Mutating a minibinder against bacterial 7,8-dihydroneopterin aldolase

The starting design was a helical minibinder of 81 residues that laid its second and third helices against the target, bacterial 7,8-dihydroneopterin aldolase. All structures and binding outcomes here were predicted by computation, and none was measured experimentally.

Target sequence: MIIKINEIQLFGYHGLYEEEKENGQNFIISLSIDIDYMDNNDKIENTLDYTKILNEVKDTFNQKRYNLIESLAVAISDNLMTNKKIKSLDISIKKESPPIDAKLSSVEVNLRKIR

Starting design: GEEEEKELIKKAKKVKDYNPYIKMLLKVYTRLKRKLKEAEKNPGSPETKKRIKQLKQKIEGAVYLLDFNVKKVLKEIAAAQ

This is the structural model for those sequences.
């Protein structure tokens, strides 16, 4: 079973550029999580608690500044993969309007972790 | 409120050497407060009102991250005792 948690918006200071460290920016985080589903009378212990997932994402995002969003993606995915119900995880991290001399909507990193 | 924010900044200054992110966030907070104070001296234009709103939002973001990391450091200090 695939559970998707789409477009978690968080503000932070991740990035290599001084403007990113000084001003911060919004980041958009999306997850696609493959779990072993066992139907057991509509009970939460048989599925993923998405509130716990959101809290783990927020905690990892907030507790440290990363120079590279790929490093942030690795940190979030490694912490989430400690939940043994997760068979595989796809994470997408976008940063809005990075300080580069180009017209673009975002820069995005995608990472897949498999058990 | 302002009183809770002042207490947070006081705590953050006491623990800043435990966590370089707190030290960085204090610099950001101080810069933003200075800019807000300066912008509030010249109210009136729609551009200035928009800038004040944006500065207040950025300050709220910095305060949130400071609070999160100060609590984390204080919890770690308590656990080491």
């Amino acid at each position: 079973m695939i559970i998707k948690i789409n477009e978690i918006q968080l503000f932070g200071y991740h990035g290599l550029y001084e403007e990113e460290k000084e001003n911060g920016q919004n980041f958009i985080i999306s997850l696609s999580i493959d779990i072993d589903y066992m139907d057991n009378n509509d009970k939460i212990e048989n599925t993923l608690d998405y509130t716990k997932i959101l809290n783990e994402v927020k905690d990892t995002f907030n507790q440290k500044r990363y120079n590279l969003i790929e490093s942030l993606a690795v940190a979030i995915s490694d912490n989430l993969m400690t939940n043994k119900k997760i068979k595989s995880l796809d994470i997408s991290i976008k940063k809005e309007s990075p300080p580069i001399d180009a017209k673009l909507s975002s820069v995005e990193v995608n990472l897949r972790k498999i058990r | 409120g302002e009183e809770e924010e002042k207490e947070l900044i006081k705590k953050a200054k006491k623990v800043k050497d435990y966590n370089p992110y707190i030290k960085m966030l204090l610099k950001v907070y101080t810069r933003l407060k200075r800019k807000l104070k300066e912008a509030e001296k010249n109210p009136g234009s729609p551009e200035t009102k928009k800038r004040i709103k944006q500065l207040k939002q950025k300050i709220e973001g910095a305060v949130y991250l400071l609070d999160f990391n100060v609590k984390k450091v204080l919890k770690e200090i308590a656990a080491a005792q």

On helix 2, Met24, Leu25 and Val28 gathered around the target's loop residue Tyr13, flanked by Tyr21 and Arg31. Helix 3 reached the same tyrosine with Leu65, and set Phe68, Asn69 and Lys72 along the target helix bearing Asp59, Asn62 and Gln63. Each round mutated the best design so far, called the template.

Round 1 made Met24Val, where methionine had rested on target Tyr13 and Arg65. The predicted outcome was a loss of binding. Valine only grazed target Lys21, and was probably too short to reach the former partners.

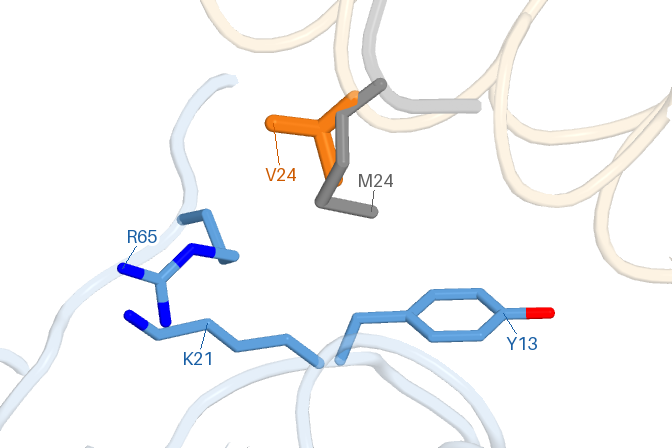
Met24Val near target Tyr13, Lys21 and Arg65, with the old side chain gray, the new one orange and target residues blue. The close-ups each come from a single predicted structure, whose polar contacts are dashed; the text goes by what most predictions agree on, which may be fewer bonds.

Round 2 made Leu65Phe, replacing a leucine that lay against target Tyr13 and Asn62. Under this mutation, predicted binding was far worse. The binder could not be placed reliably, perhaps because the site lacked room for a rigid ring.

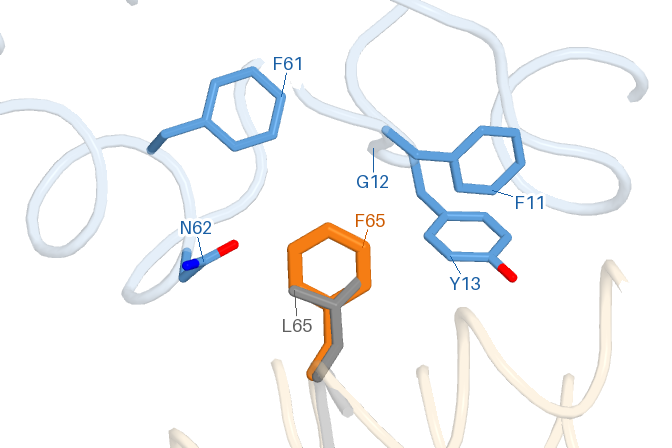
Leu65Phe beside target Phe11, Tyr13 and Asn62.

Round 3 paired Tyr21His with Arg31Gln. The tyrosine had covered target Lys64 and Arg65, and the arginine had hydrogen-bonded to the backbone of target Glu22. Modelled binding deteriorated sharply. No dependable pose emerged; the shorter side chains may have loosened both ends of the helix 2 patch, though neither was tested alone.

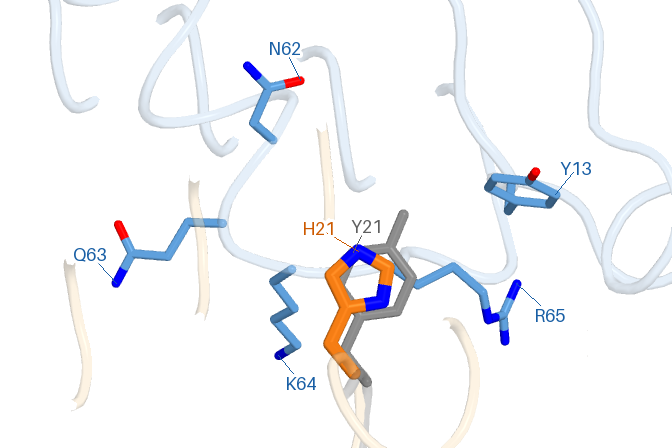
Tyr21His near target Gln63, Lys64 and Arg65.

Round 4 combined Tyr64Lys, Leu65Ile and Phe68Trp on helix 3. Tyr64 had skimmed target Asn62, Leu65 had met target Tyr13 and Asn62, and Phe68 had spanned target Asp59, Asn62 and Gln63. The variant was predicted to associate less readily than the template. Lysine found no lasting partner, isoleucine traded target Asn62 for Phe11, and tryptophan kept the old ring's contacts. No single mutation could be blamed.

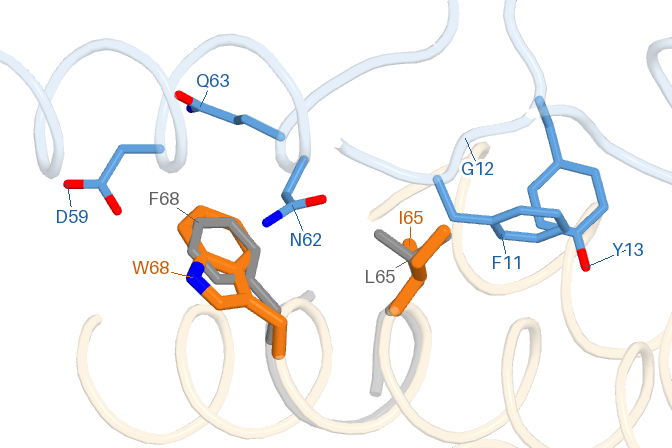
Phe68Trp and Leu65Ile with target Phe11, Tyr13, Asp59, Asn62 and Gln63.

Round 5 made Tyr21Phe over target Lys64 and Arg65, Lys58Gln at a faint contact with target Tyr13 and Asn23, and Leu65Asn against target Tyr13 and Asn62. For predicted binding, the set was detrimental. Phe21 kept its partners, Gln58 stayed peripheral, and Asn65 hydrogen-bonded to the backbone of target Phe11 while still touching Tyr13. That bond may not have repaid the loss of leucine's nonpolar surface.

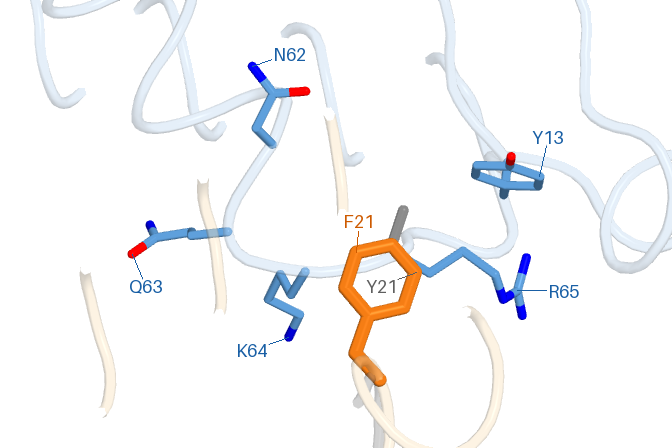
Tyr21Phe beside target Lys64 and Arg65.

Round 6 brought Tyr21Gln and Phe68Asn, replacing the rings on the target's Lys64 and Arg65 and on its Asp59, Asn62 and Gln63, respectively. The computed outcome was a large loss of binding. No credible complex formed, suggesting that small amides could not replace the broad aromatic surface at one or both sites.

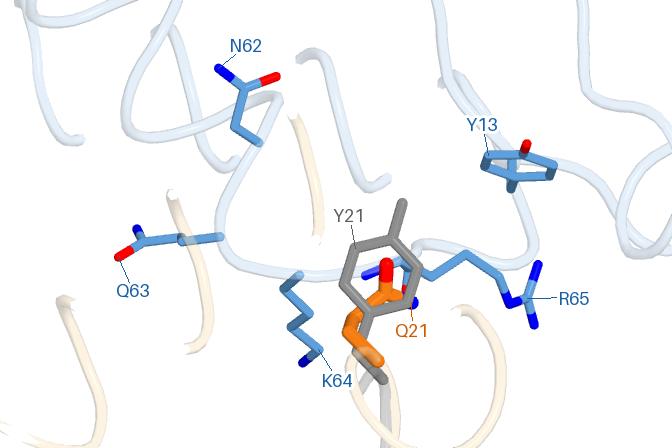
Tyr21Gln, overlaid on the template's pose, near target Lys64 and Arg65.

Round 7 made Gly61Phe, Tyr64His and Phe68Lys. Gly61 had brushed target Phe11, Tyr64 had brushed target Asn62, and Phe68 had leaned on the target helix. With these mutations, binding was predicted to be much worse. The pose was too uncertain to explain why, although crowding at binder position 61 and loss of the ring at 68 were both plausible.

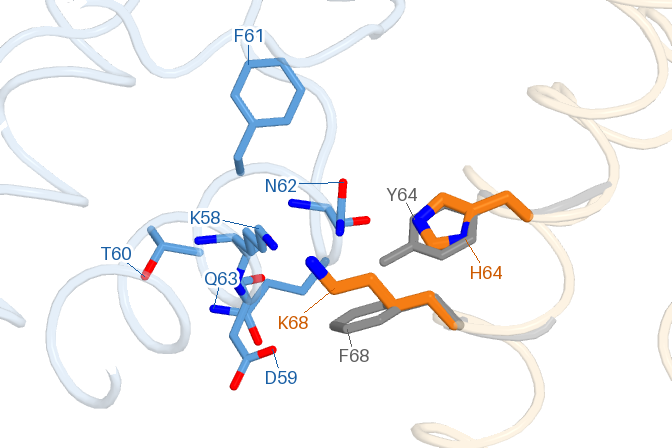
Phe68Lys and Tyr64His, overlaid on the template's pose, along target Lys58 to Gln63.

Round 8, still on the starting design, made Met24Trp and Val28Glu. Both old residues had touched target Tyr13, and the methionine also Arg65. Predicted binding declined. Yet those contacts survived, Trp24 added target Lys21, Glu28 added target Glu22, and Tyr21 reached target Gln63. Repulsion between the glutamates, or tryptophan's bulk, may have outweighed the extra packing.

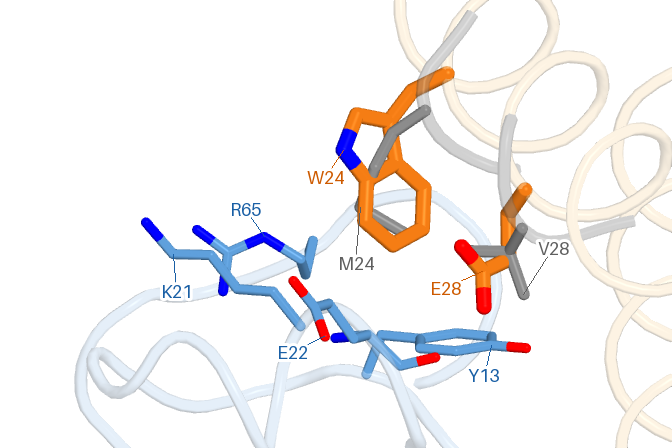
Met24Trp and Val28Glu with target Tyr13, Lys21, Glu22 and Arg65.

Round 9 joined Val28Ala, on target Tyr13, with Lys58Gln, at the fringe of target Tyr13 and Asn23. The variant was expected to associate more readily, and became the template. Ala28 still met the tyrosine, Gln58 and Leu65 settled against target Phe11, and Tyr21 gained target Gln63, while Arg31 lost its backbone hydrogen bond. A smaller residue at 28 or a neutral one at 58 may have let the helices seat better.

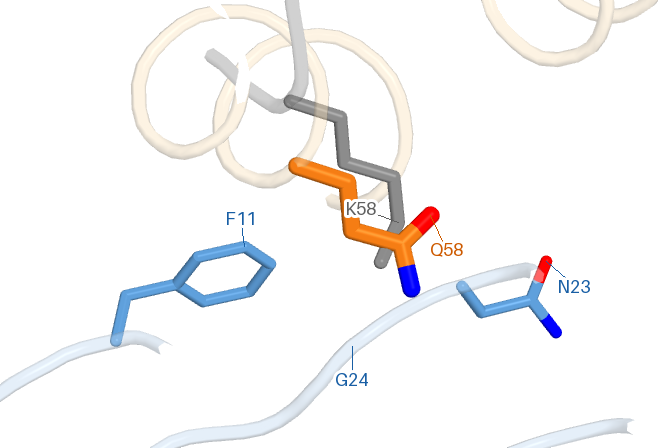
Lys58Gln near target Phe11, Asn23 and Gly24.

Round 10 made Glu4Arg, off the interface on helix 1, Met24Phe, on target Tyr13 and Arg65, and Phe68Tyr, on target Asp59, Asn62 and Gln63. For modelled binding the combination was beneficial, and all three were carried forward. Arg4 stayed out of contact, Phe24 added target Lys21, and Tyr68 hydrogen-bonded to target Asp59 while leaving Gln63. Binder Lys35 also formed a salt bridge with target Glu22. Wider packing and new polar contacts could each have contributed.

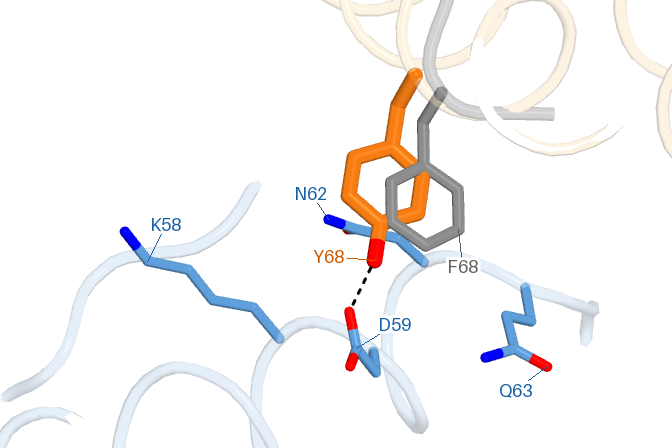
Phe68Tyr with target Lys58, Asp59, Asn62 and Gln63.

Round 11 made Tyr68Phe, removing the hydroxyl bonded to target Asp59, and Lys72Asn, shortening a residue that lay on target Gln63. The predicted outcome was no real change in binding, so the template stood. Phe68 regained target Gln63, and Asn72 had no stable contact. The hydrogen bond therefore seemed dispensable, hinting that the previous gain arose elsewhere.

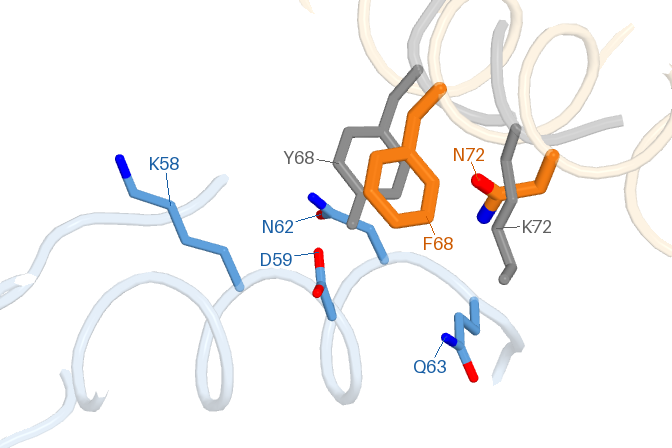
Tyr68Phe and Lys72Asn beside target Asp59, Asn62 and Gln63.

Round 12 made Leu32Ala on helix 2, where leucine had only glanced off target Tyr13, Glu22 and Asn23. Under this mutation, computed binding was better, and the variant became the template. Alanine made no persistent contact, so the contacts did not explain the gain; trimming bulk at the rim possibly eased the fit.

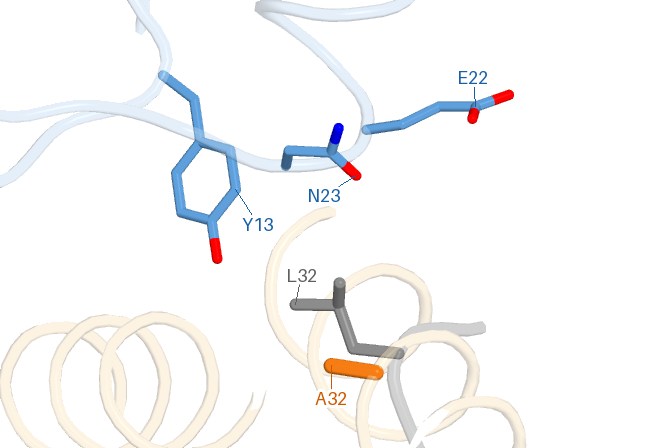
Leu32Ala near target Tyr13, Glu22 and Asn23.

Round 13 combined Leu25Tyr, on target Tyr13, Tyr68Trp, on target Asp59 and Asn62, and Lys72Ala, on target Gln63. Predicted binding deteriorated. Tyr25 kept its partner, Trp68 retained the hydrogen bond and added target Lys58, and Ala72 fell out of contact. The larger side chains may have fitted awkwardly, but no mutation was isolated.

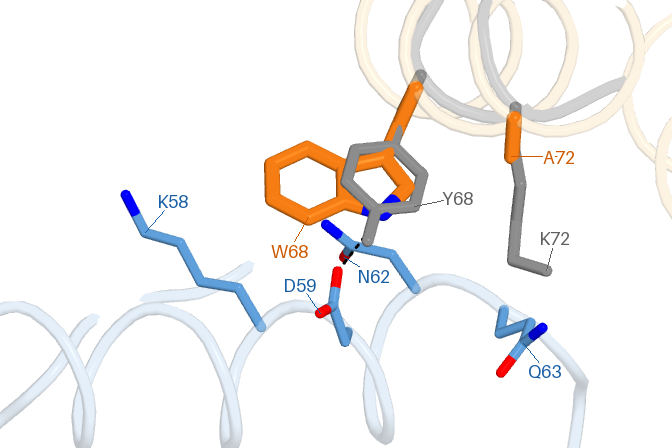
Tyr68Trp and Lys72Ala with target Lys58, Asp59, Asn62 and Gln63.

Round 14 tested Lys72Asn alone, at the contact with target Gln63. The variant was predicted to associate about as readily as the template, and was not kept. Asparagine hardly reached the glutamine, suggesting that this contact mattered little.

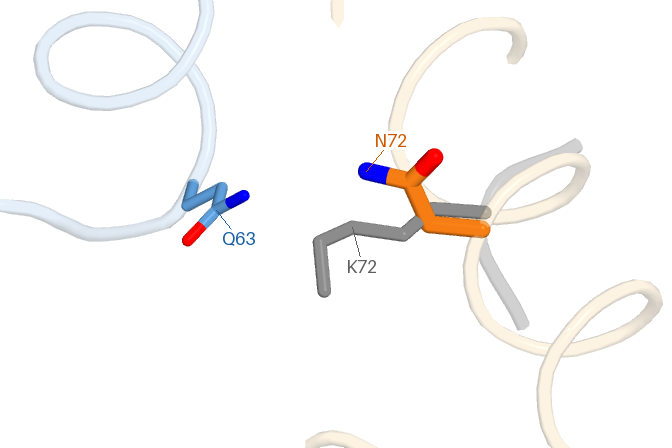
Lys72Asn beside target Gln63.

Round 15 made Leu65Lys, where leucine sat among target Phe11, Tyr13 and Asn62. For predicted binding, this was strongly detrimental. Lysine stayed on target Tyr13 and hydrogen-bonded to target Asn62 and the Phe11 backbone. Binder residues Gln58, Tyr64 and Tyr68 gained packing, while Lys72 lost its own. Taking a charge out of water and placing it beside aromatic rings probably cost more than the bonds returned.

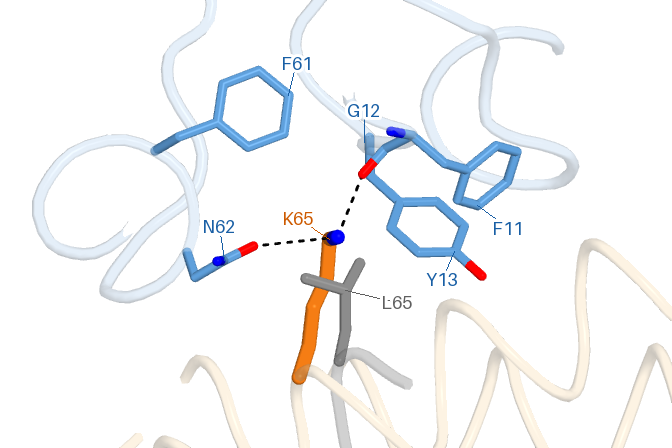
Leu65Lys among target Phe11, Tyr13 and Asn62.

Round 16 made Asn69Gln, lengthening the amide that hydrogen-bonded to the backbone of target Asn62. The modelled outcome was a loss of binding. Glutamine kept the bond, but Tyr68 lost its packing against target Asp59, as did Lys72 against target Gln63. The extra methylene may have nudged the helices apart.

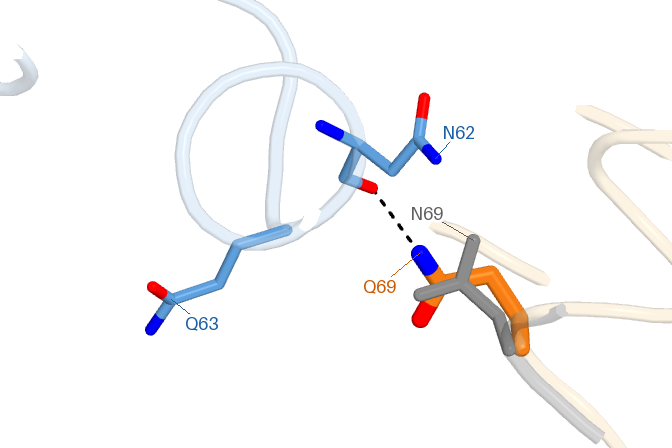
Asn69Gln beside target Asn62 and Gln63.

The best design came from round 12 and carried Glu4Arg, Met24Phe, Val28Ala, Leu32Ala, Lys58Gln and Phe68Tyr. It was predicted to bind far better than the start, through a confidently modelled interface.

Final design: GEEREKELIKKAKKVKDYNPYIKFLLKAYTRAKRKLKEAEKNPGSPETKKRIKQLKQQIEGAVYLLDYNVKKVLKEIAAAQ

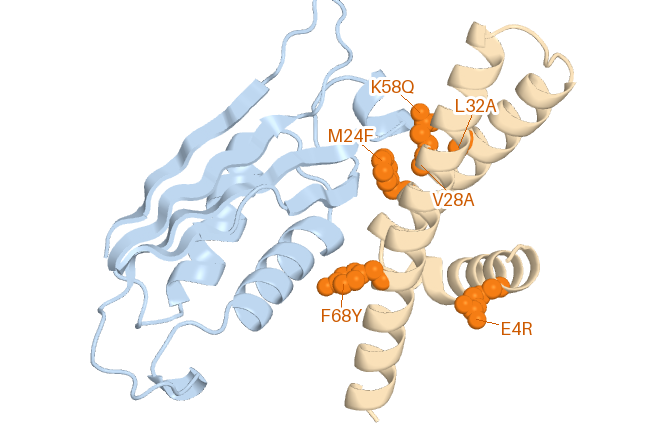
The final complex, with the target pale blue, the binder pale orange and side chains that differ from the start as orange spheres.

Overall, the predictions favored nonpolar packing around target Tyr13, supplied by the binder's Phe24, Leu25, Ala28 and Leu65. Leucine at 65 was the clearest preference, since an aromatic ring or a lysine there was enough for a large predicted loss. The favored binder also had tyrosine at 21 over target Lys64 and Arg65, phenylalanine or tyrosine at 68 against the target helix, and the short amide of Asn69 on the backbone of target Asn62. At the rim it had alanine at 32, Arg31 on target Glu22 and Gln58 on target Asn23, while Lys72 was replaceable. The predictions argued against valine at 24 and glutamine at 69 and, from combined mutations only, against glutamate at 28, tryptophan at 68 and nonaromatic polar residues at 21 or 68. They appeared to reward side chains of suitable size and polarity more than added contacts.